# Side-chain edits in a nanobody against glucosamine 6-phosphate N-acetyltransferase

The target was glucosamine 6-phosphate N-acetyltransferase.

Target sequence: MHMKKSGDYYVTVVEDVTLGQIVATATLIIEHKFIHSCAKRGRVEDVVVSDECRGKQLGKLLLSTLTLLSKKLNCYKITLECLPQNVGFYKKFGYTVSEENYMCRRFLK

Starting nanobody, numbered sequentially rather than by an antibody scheme: QVQLQESGGGLVQAGGSLRLSCAASRSFDDFLAQNWYRQPPGMQRELVATIFRRGETLYADSVKGRFTISRDRARNTVYLQMNSLKPEDTGVYYCNAAERDSSGLGLKNYWGQGTQVTVSS

A model of the two together, with the target as the first chain:
Amino acid sequence: MHMKKSGDYYVTVVEDVTLGQIVATATLIIEHKFIHSCAKRGRVEDVVVSDECRGKQLGKLLLSTLTLLSKKLNCYKITLECLPQNVGFYKKFGYTVSEENYMCRRFLK
Amino acid sequence: QVQLQESGGGLVQAGGSLRLSCAASRSFDDFLAQNWYRQPPGMQRELVATIFRRGETLYADSVKGRFTISRDRARNTVYLQMNSLKPEDTGVYYCNAAERDSSGLGLKNYWGQGTQVTVSS
Repeated sequence: MHMKKSGDYYVTVVEDVTLGQIVATATLIIEHKFIHSCAKRGRVEDVVVSDECRGKQLGKLLLSTLTLLSKKLNCYKITLECLPQNVGFYKKFGYTVSEENYMCRRFLK
Repeated sequence: QVQLQESGGGLVQAGGSLRLSCAASRSFDDFLAQNWYRQPPGMQRELVATIFRRGETLYADSVKGRFTISRDRARNTVYLQMNSLKPEDTGVYYCNAAERDSSGLGLKNYWGQGTQVTVSS
């Protein structure tokens, strides 16, 4: 497992050295809030685990690592957004569905 | 359905430089990471450098300070600038791209065909 800190970004990859490729990723982003006495919030993005490694509990390892890191950095919560079909996956790791909606306005490239 | 094409390999004397290129048939904004791997003669393939979707980079310890991964968004091309080359840098260099699969949790890898780099004493 390799982790790169770049400011408020913690990018994690897992390499299977036998396969010679990346088999999982996850990113933790630290968001600073002015309200709540400059509280911090963790945001998780880019969680993927290759099919070859799903039986090895690698998703659990990645998510647990980022959760512990956000606690160590004094974040008051950790959040993410996901496809509806993946809600059940994240519920296994203590996430609950938020009452708020994610709203998106896309600009063409 | 992504095609990756490496170029820029060759023979170079120790201390020299090479720049490898990897052109992608699709926008690299869709990839979570783009990577360079190398396979030294008679050895297993090893990760050399990574550039993530947001631009963060990661390097193998053996190449830190000598190699730089970068990309050109307009050309959908990833580069590996290799400076201060050593004989142990000899090998076949492979371009790789990783993206999220249709399930939203899985990973799909794409590989180029490889380009030979030979560093002579």

All structures, and every gain, loss or retention of binding, were computed rather than measured.

## Phe52→Val and Gly104→Leu

This mutant was expected to bind far less tightly than the template (the best design so far, initially the starting nanobody). In CDR2, Phe52 had rested on target Val11 and Val13, while Gly104 in CDR3 had grazed target Val47, Val48, Leu83 and Asn86. No reliable complex emerged, so lost aromatic packing and a crowded loop were only possible causes.

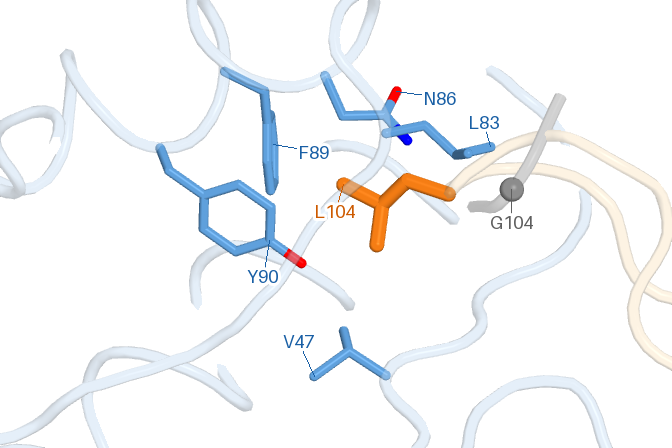
Gly104→Leu, with the old residue gray, the new orange, and target residues including Val47, Leu83 and Asn86 blue. Dashes in these pictures mark polar contacts in a single prediction; only those that persist from model to model count as bonds in the text.

## Gly106→Ala

Predicted engagement of the target waned with this CDR3 edit. Gly106 had lightly touched target Val48, Val49 and Arg54, and the mutant could not be placed with confidence. Those faint contacts did not explain the cost of an added methyl group.

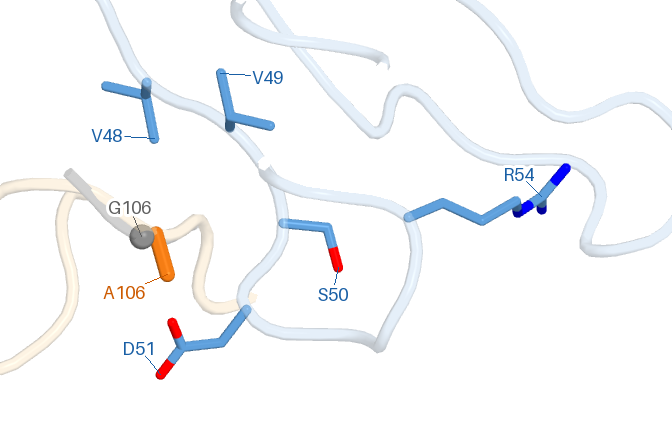
Gly106→Ala beside target Val48, Val49, Asp51 and Arg54.

## Arg54→Tyr

In silico, this mutant's affinity was on par with the template's. The binder's Arg54, in CDR2, had formed salt bridges with target Glu45 and Asp46. Tyrosine kept the packing on target Tyr9 and Glu45, reached Ile29 and hydrogen-bonded to Glu45. This plausibly offset the lost charge pairs, including that of binder Arg53 with Glu45. The edit was not kept.

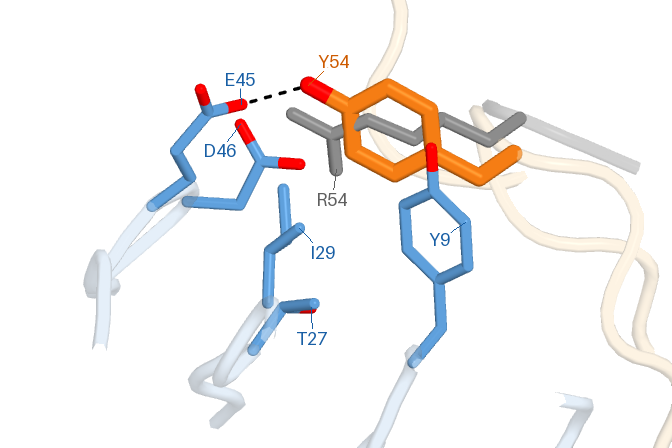
Arg54→Tyr among target Tyr9, Ile29, Glu45 and Asp46.

## Arg54→Asn and Asn109→Thr

Set against the template, this mutant's computed affinity came out behind. Asparagine at binder position 54 offered neither arginine's charge nor tyrosine's ring, whereas Asn109 in CDR3 had only brushed target Gln21 and Ile22. The first edit seemed the likelier cause, but no dependable structure was available to support this.

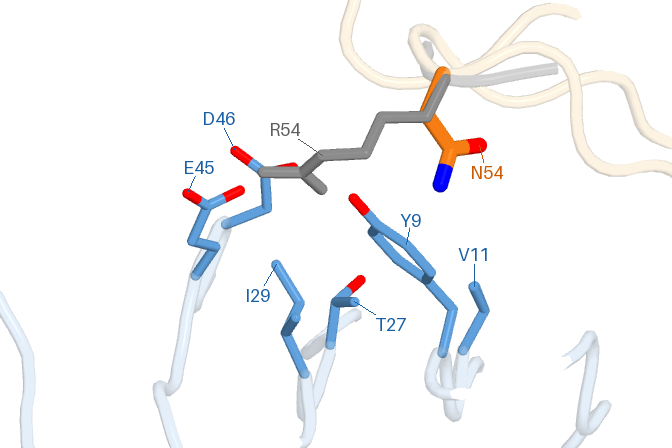
Arg54→Asn near target Tyr9, Glu45 and Asp46.

## Leu32→Ile and Leu107→Met

These edits likely made a better binder than the template. In CDR1, Ile32 retained leucine's contact with target Val48 but lost Asp46. In CDR3, Met107 preserved packing on target Ile22, Val23, Val48 and Ser50, adding Ala24 and a backbone hydrogen bond with Val49. Flexible methionine may have fitted this largely nonpolar surface better, although neither edit was tested alone. The mutant became the template.

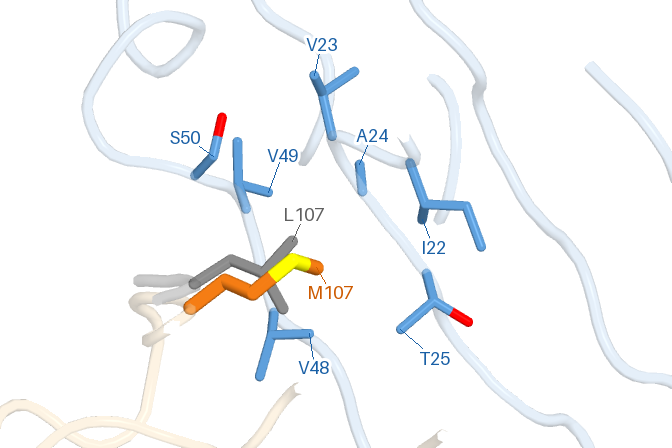
Leu107→Met against target Ile22, Val23, Ala24, Val48 and Val49.

## Leu58→Lys and Ser103→Thr

Following these edits, the binder was predicted to bind about as strongly as before. Lys58 in CDR2 traded packing on target Lys4 and Val13 for a hydrogen bond to the Val11 backbone. Thr103 in CDR3 kept its backbone bonds to target Gln85 and Asn86 and added a hydrogen bond to target Arg54. The binder's own Arg54 lost its salt bridge with target Asp46. Gains and losses apparently cancelled, and the template stood.

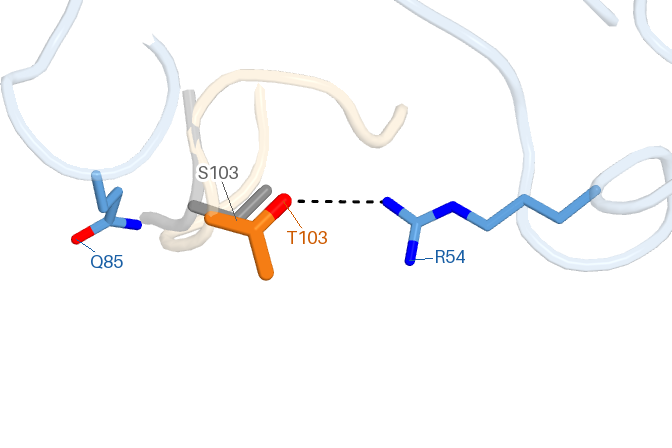
Ser103→Thr with target Arg54 and Gln85.

## Ile32→Val and Ser103→Tyr

This mutant was expected to bind much less tightly than the template, and its position on the target was uncertain. Shortening Ile32 may have loosened packing on target Val48, or the bulky tyrosine may have pulled the CDR3 backbone away from target Gln85 and Asn86.

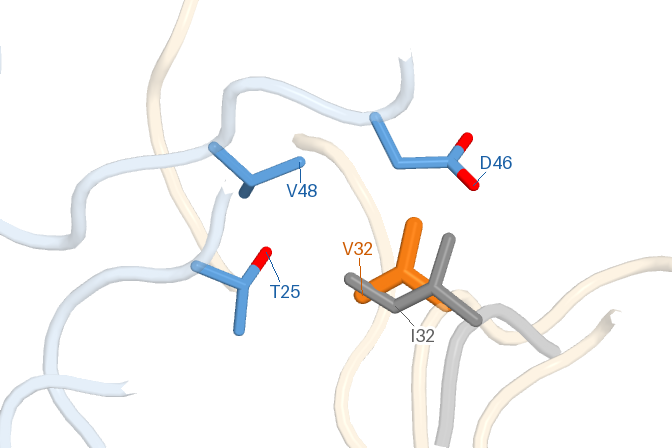
Ile32→Val near target Thr25, Asp46 and Val48.

## Gln34→Thr, Thr57→Ile, Arg100→Lys and Ser102→Asp

Modelled engagement of the target persisted essentially unchanged. In CDR3, Lys100 lay against target Asp46 and Val48 without arginine's salt bridge to Asp46 or hydrogen bond to the Val47 backbone. Ile57 in CDR2 lost a backbone bond to target Lys4. Position 34 in CDR1 still made no lasting contact, and position 102 only skimmed target Leu83 and Gln85. The lost bonds thus seemed dispensable here, but no edit was adopted.

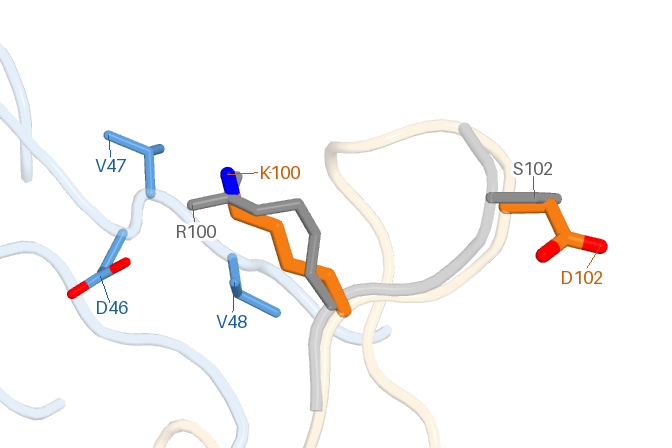
Arg100→Lys and Ser102→Asp with target Asp46, Val47 and Val48.

## Asn35→Tyr, Arg54→Asn, Ser102→Gly and Ser103→Asn

In silico, affinity declined steeply relative to the template, and no trustworthy complex was obtained. Binder Asn35 in CDR1 and Ser102 had made only glancing contacts, whereas binder Arg54 had paired with target Glu45 and Asp46, and the Ser103 backbone had bonded to target Gln85 and Asn86. Arg54→Asn again accompanied a loss, though its share could not be separated.

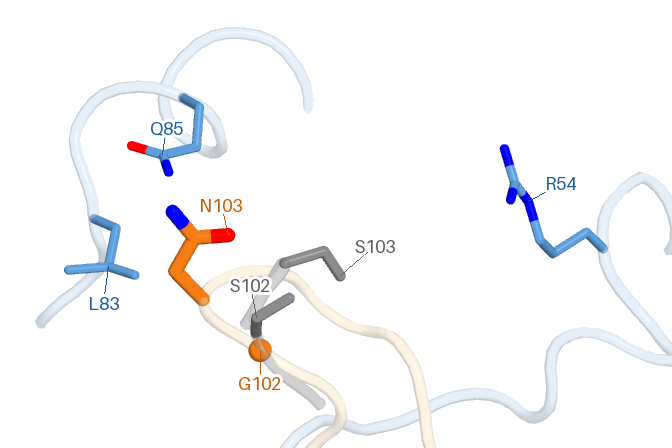
Ser103→Asn and Ser102→Gly beside target Arg54, Leu83 and Gln85.

## Leu58→Lys

This mutant's predicted affinity came out even with the template's. Lysine exchanged leucine's packing on target Lys4 and Val13 for a salt bridge with Glu15. Meanwhile, binder Arg54 lost its bridge to target Asp46, and framework Trp111 left target Gln21. The new charge pair apparently brought no net benefit, and leucine stayed.

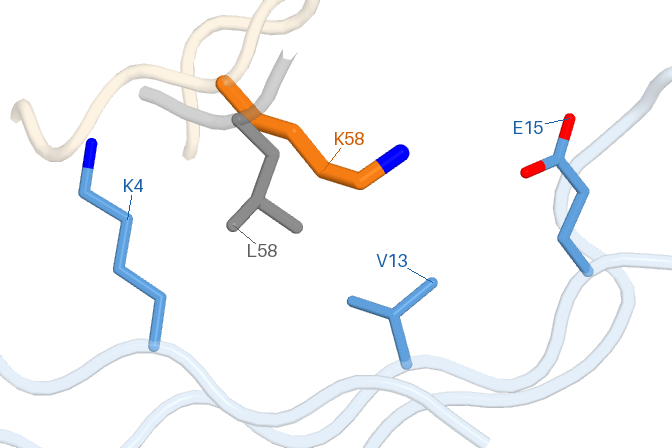
Leu58→Lys with target Lys4, Val13 and Glu15.

## Ser102→Thr and Gly104→Asn

These CDR3 edits likely made a far poorer binder than the template. Both original residues had merely brushed the target around Leu83, and the mutant had no convincing bound arrangement. As with Gly104→Leu, the loop may have needed glycine's small size or backbone freedom, although neither replacement was made alone.

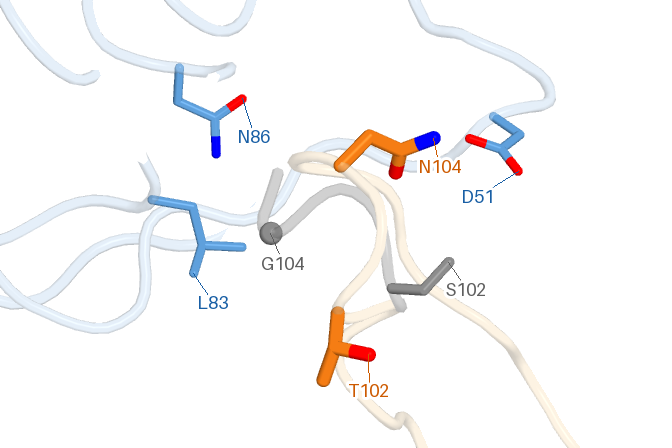
Gly104→Asn and Ser102→Thr near target Asp51, Leu83 and Asn86.

## Ile32→Ser, Glu56→Asp, Ser102→Glu and Leu105→Asp

Following these edits, computed binding was far weaker, with no reliable placement. Leu105 in CDR3 had nestled against target Asn86, Phe89 and Tyr90, Ile32 against Val48, and Glu56 in CDR2 against Ser6 and Val11. Burying aspartate beside aromatic rings would be costly, but the other edits could also have contributed.

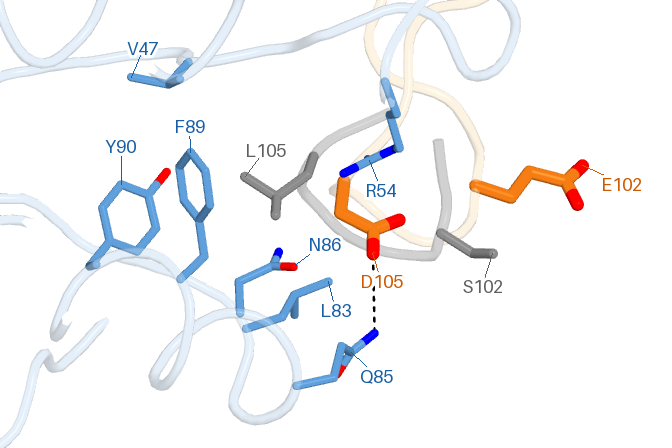
Leu105→Asp and Ser102→Glu with target Gln85, Asn86, Phe89 and Tyr90.

## Leu105→Met

This mutant was expected to bind about as well as the template. Methionine kept the backbone bond with target Val49 and packing on Asn86 and Phe89, though contact with Tyr90 lapsed, as did some interactions elsewhere. The site seemed to tolerate another nonpolar residue of similar size. Leucine was retained.

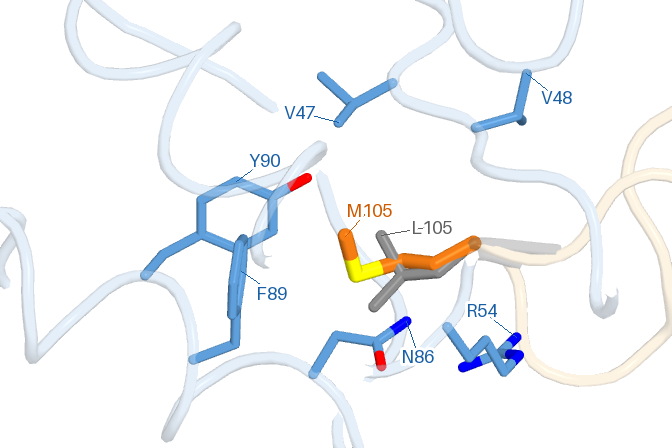
Leu105→Met among target Val47, Asn86, Phe89 and Tyr90.

## Arg54→Tyr and Gly106→Leu

Predicted engagement of the target intensified. Tyr54 again replaced salt bridges with packing on target Ile29 and a hydrogen bond to Glu45, while Leu106 reached target Asp51 and Arg54. Since tyrosine alone had been neutral in an earlier template, leucine or the combination probably mattered. Unlike alanine, leucine may have made enough contact to repay the loss of glycine. Both edits entered the template.

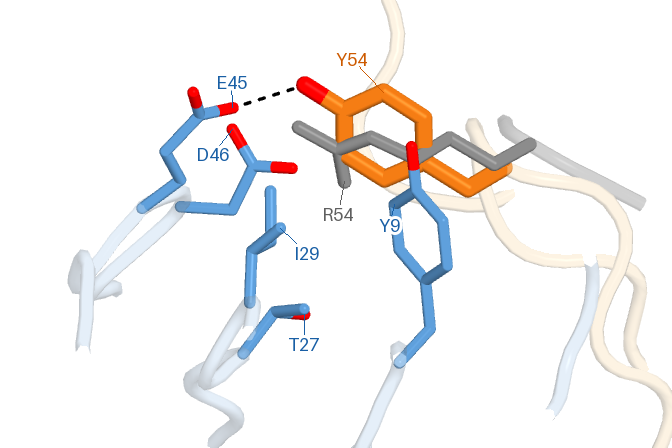
Arg54→Tyr beside target Tyr9, Thr27, Ile29 and Glu45.

## Glu56→Val

In silico, this mutant's affinity improved over the template's. Glutamate had lain against target Tyr9 and Val11, whereas valine contacted Lys4 and Val11. Framework Tyr37 and Leu47 also regained target Gly20 and Glu15, respectively. A compact nonpolar side chain plausibly covered this strand surface without the cost of stripping water from a charge. Val56 was carried forward.

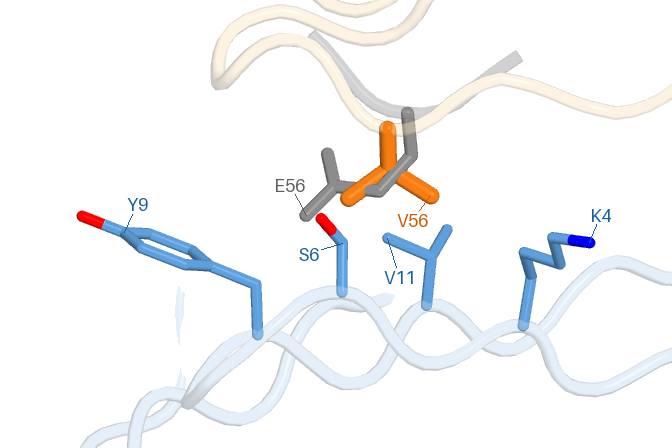
Glu56→Val with target Lys4, Ser6, Tyr9 and Val11.

## Thr57→Leu, Arg100→Ala, Ser103→Thr and Leu106→Gly

Set against the template, this mutant's modelled affinity came out ahead. Thr103 added a backbone bond to target Gln85 beside that to Asn86, and binder Val56 spread onto target Lys5 and Tyr9. Leu57, like threonine, hardly touched target Lys4, which now lay near the like-charged framework Lys64. Ala100 and Gly106 gave up packing on target Val48 and Asp51, respectively. These mixed changes did not clearly explain the gain. All the edits passed into the template.

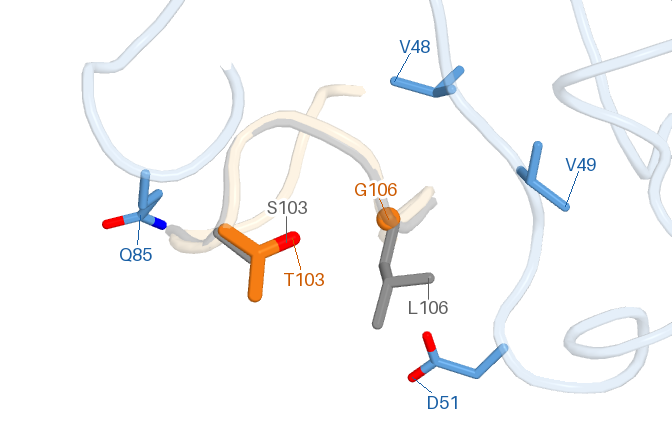
Ser103→Thr and Leu106→Gly near target Val48, Val49, Asp51 and Gln85.

## Ile32→His and Val56→Gln

This mutant was likely a much poorer binder than the template. His32 still met target Asp46 and Val48, and Gln56 kept most of valine's contacts, swapping packing on target Tyr9 for a hydrogen bond to its backbone. Elsewhere, binder Tyr37 lost its bond to target Ile22 and binder Leu58 left target Lys4, although other packing appeared. The contacts did not account for so large a drop, which may have reflected burial of polar groups. Neither edit was kept.

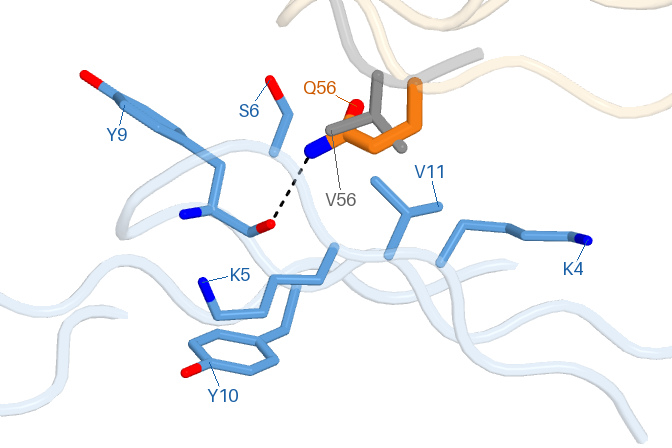
Val56→Gln among target Lys4, Lys5, Ser6, Tyr9 and Val11.

## The resulting nanobody and the target's preferences

The best design carried Leu32→Ile, Arg54→Tyr, Glu56→Val, Thr57→Leu, Arg100→Ala, Ser103→Thr and Leu107→Met. Its interface was modelled with confidence, and its predicted binding was far better than the starting nanobody's.

Final sequence: QVQLQESGGGLVQAGGSLRLSCAASRSFDDFIAQNWYRQPPGMQRELVATIFRYGVLLYADSVKGRFTISRDRARNTVYLQMNSLKPEDTGVYYCNAAEADSTGLGMKNYWGQGTQVTVSS

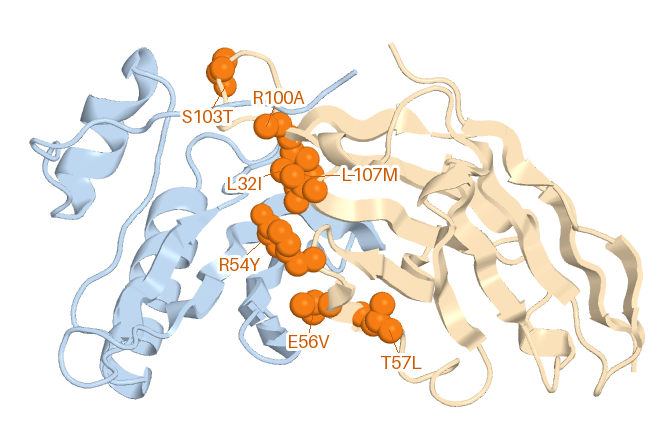
The final complex, with the target pale blue, the binder pale orange and side chains differing from the start as orange spheres.

The predictions favored nonpolar packing supported by backbone hydrogen bonds. In CDR3, this meant leucine or methionine at 105 against target Phe89 and methionine at 107 against target Ile22 to Ala24, with both backbones bonded to Val49. In CDR2, Phe52, Val56 and Leu58 covered the target around Val11 and Val13, and valine at 56 gave the only gain isolated to one edit. Position 54 accepted arginine or tyrosine facing target Glu45, and position 103 serine or threonine beside target Asn86. Binder Ile32 covered target Val48, while framework Tyr37, Gln44, Arg45 and Leu47 held the target segment from Glu15 to Ile22.

Salt bridges from binder positions 54 and 100 appeared expendable. The predictions disfavored alanine at 106 and, on the weaker evidence of combined edits, replacing Gly104, shrinking Phe52, making Ile32 smaller or polar, and introducing Asn54, Gln56, Tyr103 or Asp105.